Editing a minibinder against a GIY-YIG domain protein

The surface covered by this binder ran from a strand and its adjoining loop, past an exposed tryptophan, to a helical stretch rich in hydrophobic side chains. It belonged to a GIY-YIG domain-containing protein from Bacillota, and the 65-residue minibinder lay across it with an N-terminal loop and two helices.

The target sequence: MNETIINIDWNGPYTLNDLSDIQDDNVDYGVYQIYGAHPIYGAEKLLYIGKADKQTFGTRISQEGWDSNSDANGLKIYVGWLTGKIPTEEQWSKEISLAEKLLIYSHKPAYNSQSIKQVNDKDLLSIHVLNWGKYRDLMPEVSGMRWTSKFELPRYQLDKVLDLYNTTDNS

The starting binder: RRFRNAEDRDRNIVRMIREYLERYASDPEIRAYARRQLEEFLAKLRADGSPYADELERIMDEFLR

In silico complex, binder last:
Amino acid sequence: MNETIINIDWNGPYTLNDLSDIQDDNVDYGVYQIYGAHPIYGAEKLLYIGKADKQTFGTRISQEGWDSNSDANGLKIYVGWLTGKIPTEEQWSKEISLAEKLLIYSHKPAYNSQSIKQVNDKDLLSIHVLNWGKYRDLMPEVSGMRWTSKFELPRYQLDKVLDLYNTTDNS
Amino acid sequence: RRFRNAEDRDRNIVRMIREYLERYASDPEIRAYARRQLEEFLAKLRADGSPYADELERIMDEFLR
């Protein structure tokens, strides 16, 4: 059984005026969340989850037309960096995509196009997303796999945090 | 984000440990497991000279007593 752990460290809020702060071509990739007023569900709702894979957070979000949203000045953006060991570029892109899909499926944000779940993506069944920092309304752990005991997951989470100690910067 | 250096790594790990303990330390079995693992980790931080070992010890005192 292969399990892939994706640690995501969240920070924010950023506004549409702060996008240059999350536009570093070397590091600012991952997943993001957008919160704002929803005409039916009220204020401070999770509106959208997306990814920044080949473009930075700031570039990607600037292209999506949020400035024409009626609540544009009130939007709050949280970005999630994949933290720790840096895999190959291919694995990096794949982990970002899997994390986005699992987070969208699990939280069903109001403005995401809510397609039928991608059951033929078998890699979703073996991943665990662990959310740290300012993850807002997300669950702290999201998994395609069911844990058999309430103690297995918390022990596993601690072990995986401590495993980061063996991580070094890319050279 | 990648950790910029060992000090940045250690700072972030200790922050994540606080978040973990805030989440789970109310459960006695998880608290007991965490105490064992974190005592070993604290020893590693001190042996390596990490400037974050004292902060980890304070966090452990706060949540694991």

Every structure and every change in binding here was computed, not measured. Each variant was made by editing the baseline, meaning the best binder so far, and was compared with it.

1. We began with K to R at position 44, in the second helix, where lysine grazed target Y165. The predicted effect was that binding got neither stronger nor weaker, so lysine stayed. Arginine rested against Y165 and hydrogen-bonded to target N166, without evident benefit.

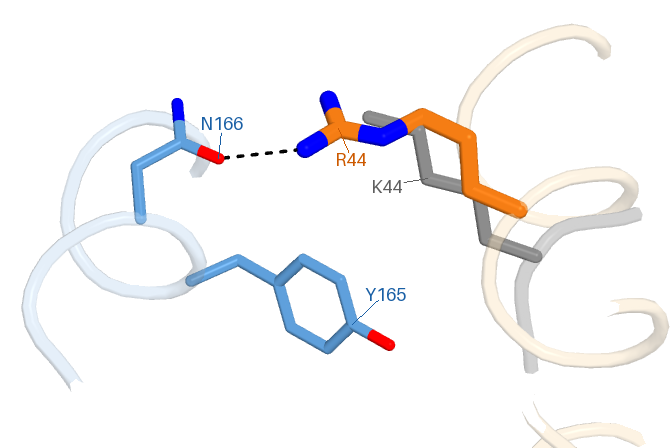
K to R at position 44, with the old side chain gray, the new one orange, and target Y165 and N166 blue. The close-ups each come from a single predicted structure, whose polar contacts are dashed; the text follows the consensus of the predictions, so the two can differ.

2. Next came R to Y at position 2, in the N-terminal loop, where arginine brushed target I86 and D169. Modelled binding improved, and this became the baseline. Tyrosine lay along target L82 through P87, while binder R1 and F3 gained backbone hydrogen bonds. The ring may have settled one loop against the other.

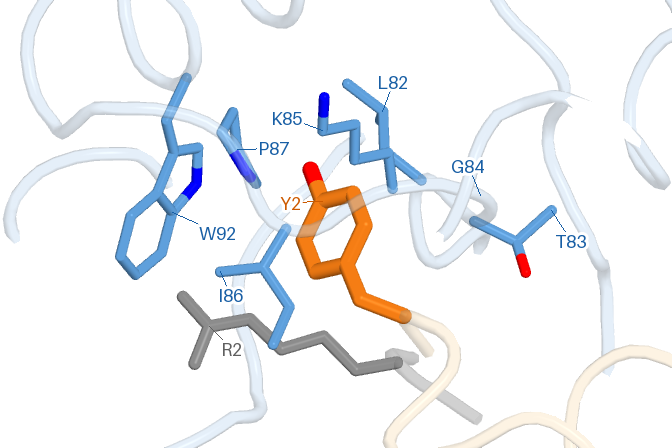
R to Y at position 2, beside target L82 through P87 and W92.

3. M to L at position 16, in the first helix, replaced a methionine touching target W132, V161 and L164. The leucine form was predicted to grip less tightly. It kept the first two contacts but missed L164, perhaps because its branched side chain had less reach.

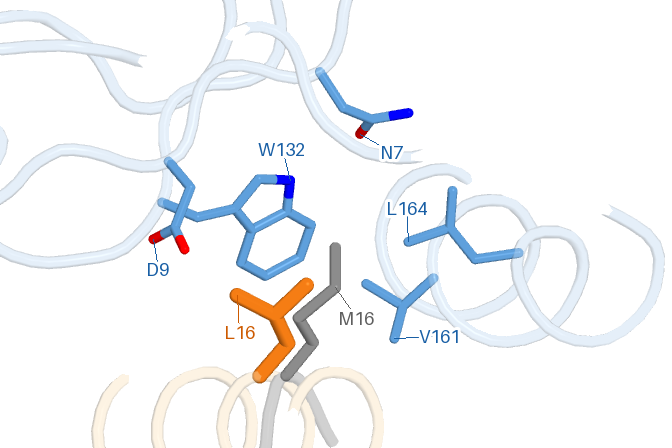
M to L at position 16, near target W132, V161 and L164.

4. K to L at position 44 revisited the lysine at the edge of target Y165. Versus the baseline, it bound worse in the model. Leucine packed against Y165, but the distant salt bridge from binder R1 to target D28 disappeared. The local contacts offered no explanation.

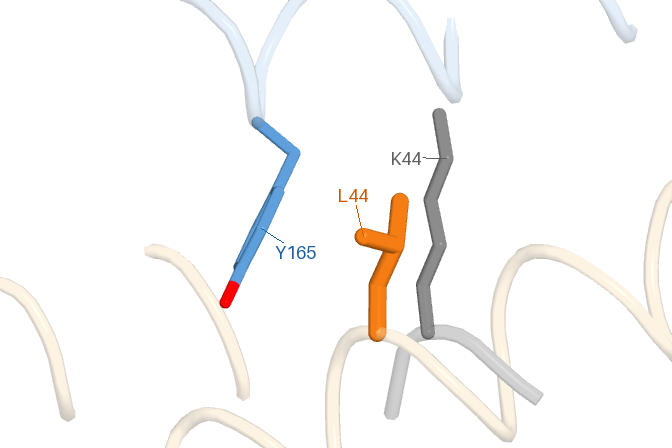
K to L at position 44, beside target Y165.

5. Let's talk about N to V at position 12, a first-helix site with no consistent target partner. It was predicted to hurt binding. Valine just reached target D9, while binder M16 lost target L164 and binder R23 lost target P140, suggesting an indirect cost.

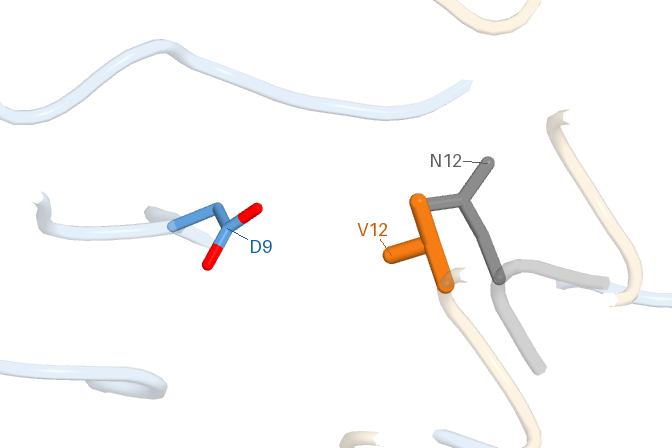
N to V at position 12, near target D9.

6. This variant combined E to W at position 29 with A to R at position 34. Glutamate had touched target F151, and alanine had skimmed target L158. The binder bearing both was expected to engage far less tightly. Tryptophan found no lasting partner, and arginine pressed against target L158 and the like-charged R155. Lost packing or repulsion could have been responsible.

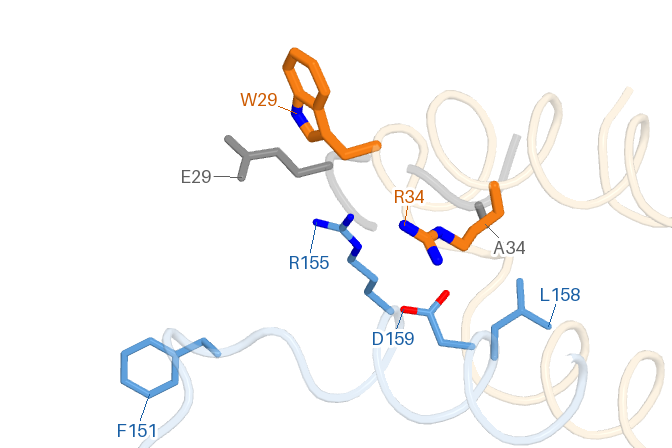
E to W at position 29 and A to R at position 34, with target F151, R155, L158 and D159.

7. Q to E at position 37 changed a second-helix residue lying against target L158. The predicted effect was stronger binding, and the edit joined the baseline. Glutamate kept that contact but sat near the negative charge of target D159, so the contacts did not explain the gain.

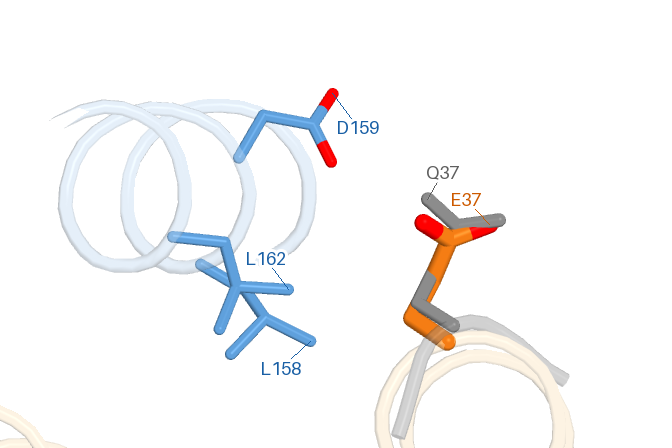
Q to E at position 37, with target L158, D159 and L162.

8. M to L at position 16 returned on this baseline, where methionine touched target N7, W132, V161 and L164. Computed binding deteriorated sharply. Leucine retained only W132 and V161, again suggesting insufficient reach.

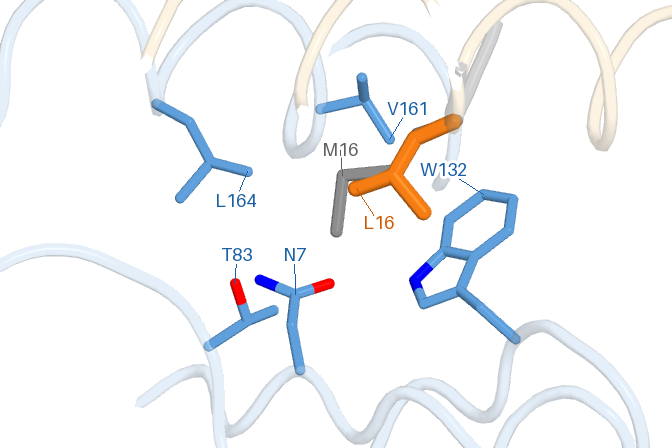
M to L at position 16, among target N7, W132, V161 and L164.

9. E to Y at position 29 replaced a second-helix glutamate that touched target F151 and formed a salt bridge with target R155. The tyrosine form gripped far less tightly in the prediction. It still met F151 and hydrogen-bonded to R155, but a neutral partner was apparently a poor substitute for an opposite charge.

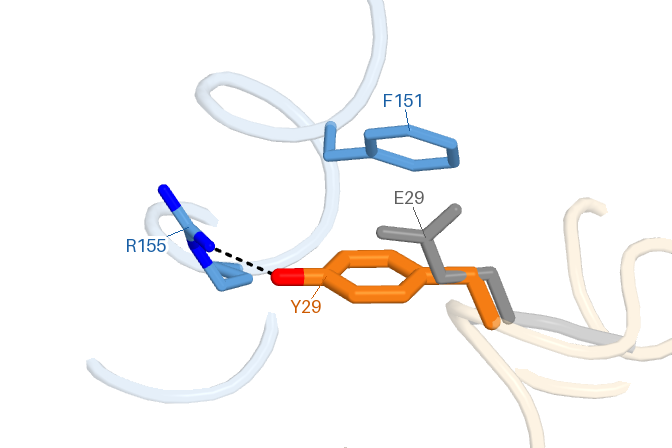
E to Y at position 29, beside target F151 and R155.

10. Then came R to T at position 1. Arginine had paired with target D28, leaned on W81 and made backbone hydrogen bonds to L82 and T83. Versus the baseline, predicted binding was far worse. Threonine kept only W81, and binder Y2 lost target T83 and G84, as though the terminus had loosened.

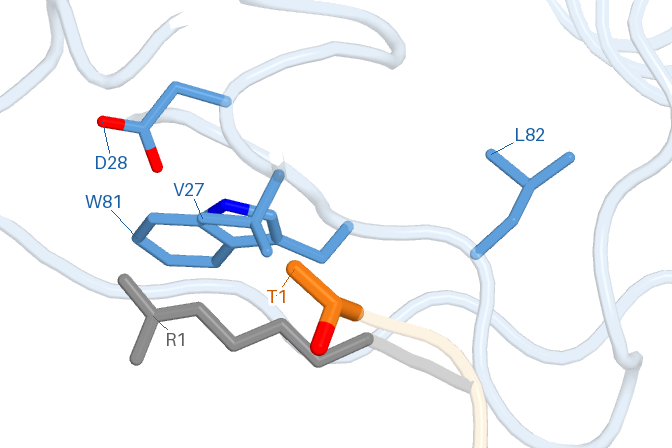
R to T at position 1, with target V27, D28, W81 and L82.

11. Now consider M to F at position 16 with F to D at position 41. Methionine had touched target N7, W132, V161 and L164, and the second-helix phenylalanine target L162 and Y165. The pair helped computed binding and became the baseline. Binder F16 traded N7 for target D9 and T83, keeping the rest, while binder D41 kept both partners and added a hydrogen bond to Y165. Broader packing, the new bond or both may have contributed.

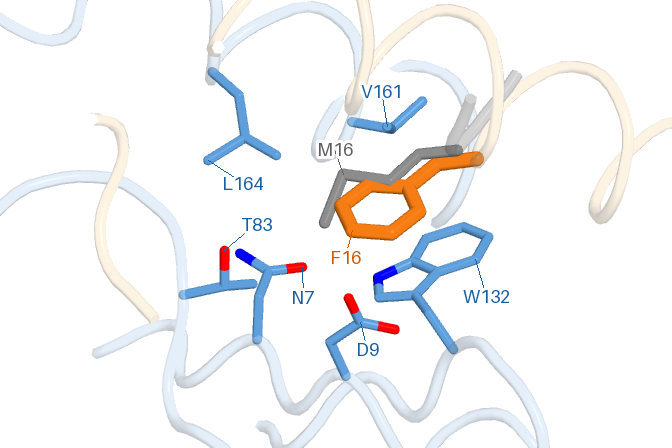
M to F at position 16, among target D9, T83, W132, V161 and L164.

12. F to G at position 16 replaced the ring lying against target D9, T83, W132, V161 and L164. The binder bearing glycine was predicted to engage far less tightly. It could not be placed reliably, plausibly because glycine left the hydrophobic patch uncovered and destabilized the helix.

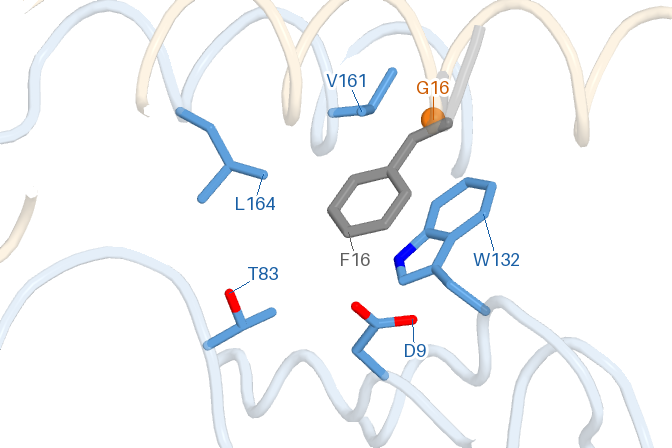
F to G at position 16, overlaid on the baseline pose, with target W132, V161 and L164.

13. D to T at position 10 changed a first-helix residue in glancing contact with target Y165. The predicted effect was much weaker binding. The binder shifted, leaving threonine grazing target L158 and binder Y2 parted from target L82, T83 and G84. Why so peripheral an edit moved it was unclear.

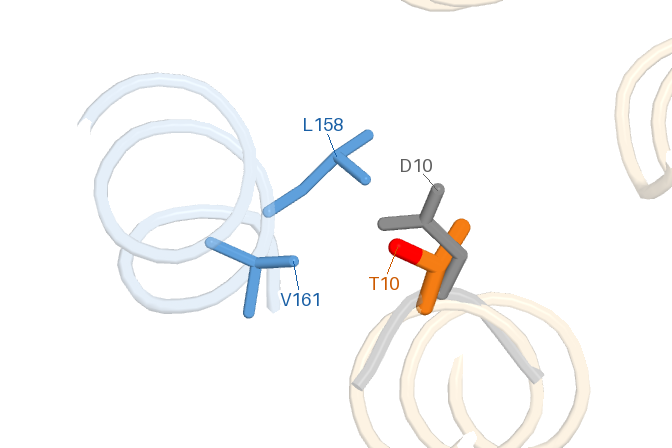
D to T at position 10, with the old binder overlaid on the new pose, near target L158 and V161.

14. R to K at position 1 came with R to N at position 4. The first arginine had contacted target V27, D28 and W81 through T83, while the other hardly reached target D169 and S171. Modelled binding deteriorated greatly. Lysine lost V27 and the D28 salt bridge, and asparagine brushed target N170. Positive charge alone may not have sufficed at position 1, though neither edit was tested separately.

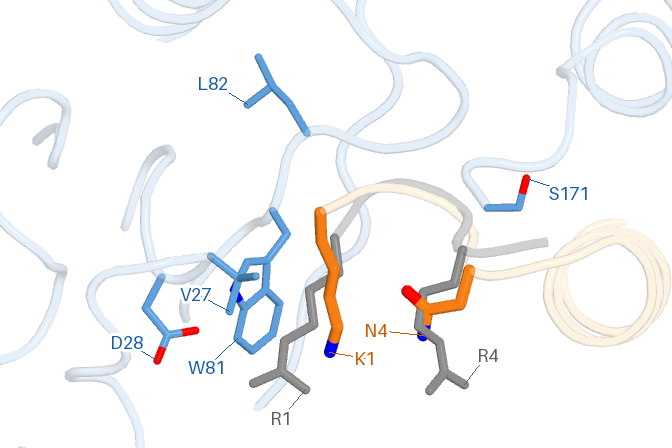
R to K at position 1 and R to N at position 4, with target V27, D28, W81 and S171.

15. F to K at position 16 was paired with D to F at position 41. The ring had covered the patch around target W132, and aspartate had hydrogen-bonded to target Y165. This form was expected to grip far less tightly. Lysine formed a salt bridge with target D9 but lost T83 and L164, while phenylalanine packed without the hydrogen bond. Either loss could have mattered.

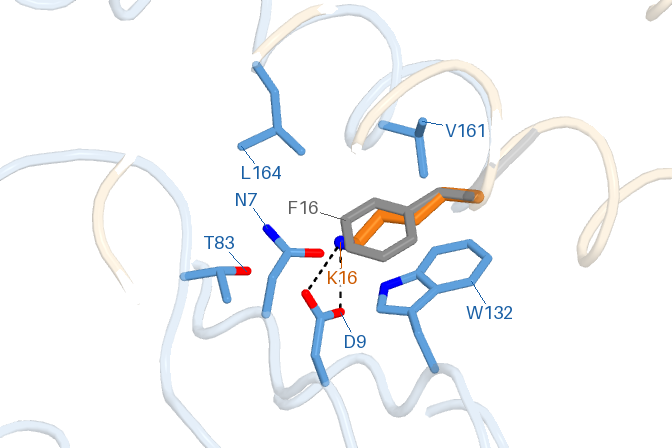
F to K at position 16, among target D9, T83, W132 and L164.

16. Y to L at position 33 accompanied A to L at position 34. Tyrosine had rested on target R155 and L158 and hydrogen-bonded to D159, while alanine lightly touched L158. Versus the baseline, the variant bound far worse in the model. No dependable arrangement emerged, so a lost hydrogen bond or crowding remained guesses.

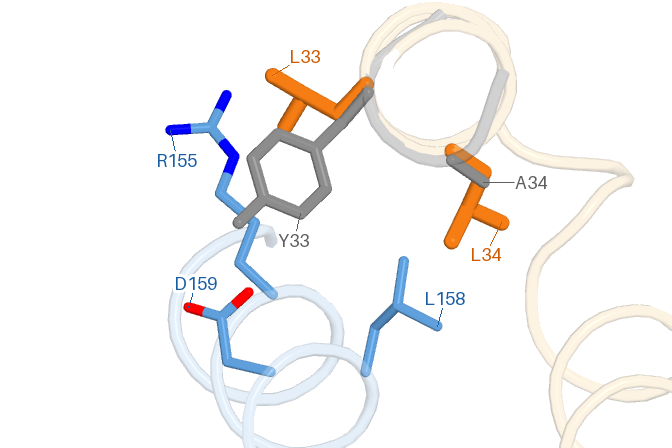
Y to L at position 33 and A to L at position 34, overlaid on the baseline pose, with target R155, L158 and D159.

17. Let's turn to Y to M at position 2, where the ring spanned target L82 through P87 and W92. The edit hurt predicted binding. Methionine reached only target I86, P87 and D169, and binder R1 lost its salt bridge. A flexible chain seemed to support the loop less well than a broad ring.

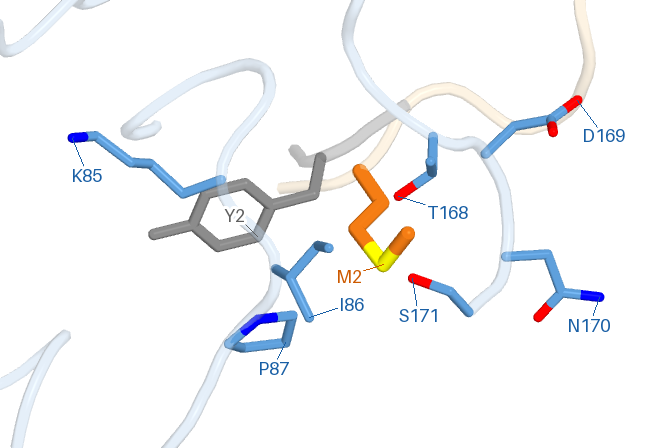
Y to M at position 2, near target K85, I86, P87 and D169.

18. Y to R at position 2 exchanged that same ring on the target loop for the starting residue. The binder bearing arginine was computed to engage far less tightly. Arginine held only target I86, and binder R1 lost target V27 and its bond to T83, again suggesting that tyrosine positioned its neighbor.

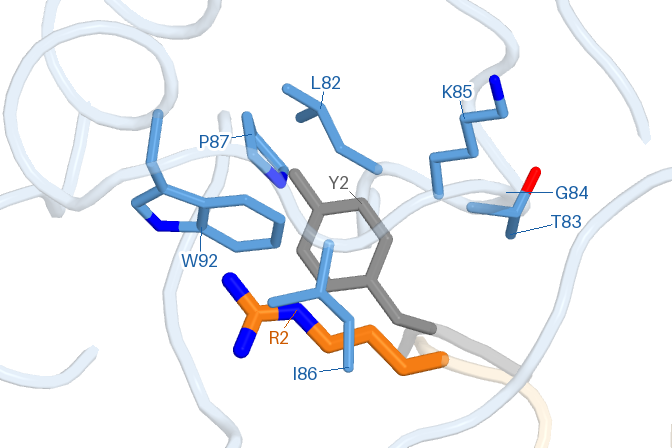
Y to R at position 2, beside target L82 through P87 and W92.

19. F to P at position 3 replaced a residue that touched target G84 and L164 and shared a backbone hydrogen bond with G84. The computed effect was much weaker binding. Proline met only target T83, and binder R1 lost both backbone bonds. With its constrained backbone and no amide hydrogen, proline presumably disrupted the pairing.

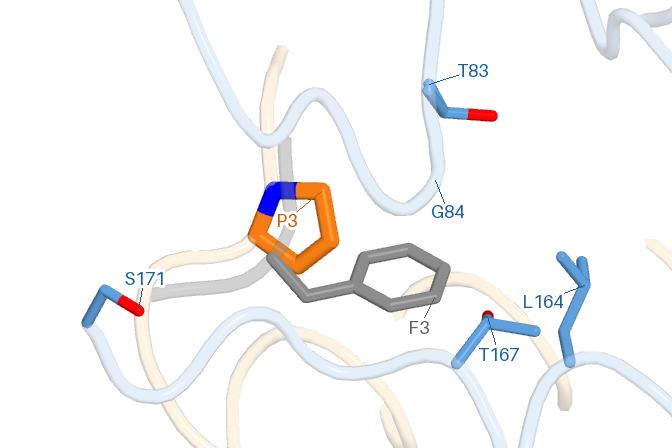
F to P at position 3, with target T83, G84 and L164.

The best design overall was variant 11, carrying R to Y at position 2, M to F at position 16, Q to E at position 37 and F to D at position 41. It was predicted to bind far better than the start, with a confidently modelled interface.

Its sequence: RYFRNAEDRDRNIVRFIREYLERYASDPEIRAYARRELEEDLAKLRADGSPYADELERIMDEFLR

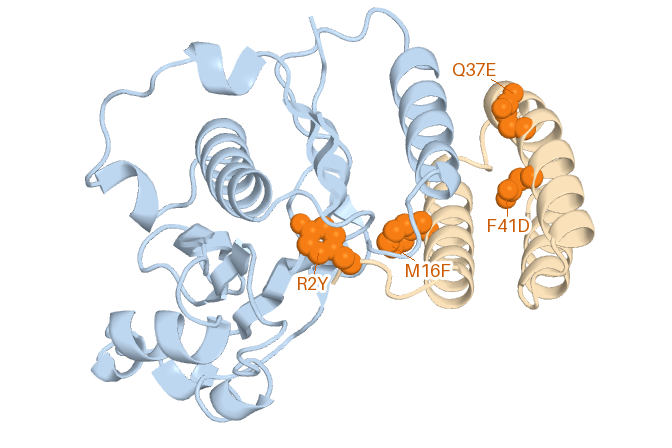
The final complex, with the target pale blue, the binder pale orange, and side chains that differ from the start as orange spheres.

So what did this target want? At the binder's N-terminus, the predictions favored arginine at position 1 reaching target D28 and W81, tyrosine at position 2 covering the target loop, and phenylalanine at position 3 with its backbone free to pair. At position 16, they favored a large hydrophobic side chain spanning target W132, V161 and L164.

Along the second helix, they favored glutamate at position 29 opposite target R155 and, for unclear reasons, glutamate at position 37. Aspartate at position 41, tyrosine at position 33 and a small residue at position 34 were supported only by paired edits. The predictions argued against proline at position 3, short or charged residues at position 16, and assuming that lightly engaged positions such as 10, 12 and 44 were free to change.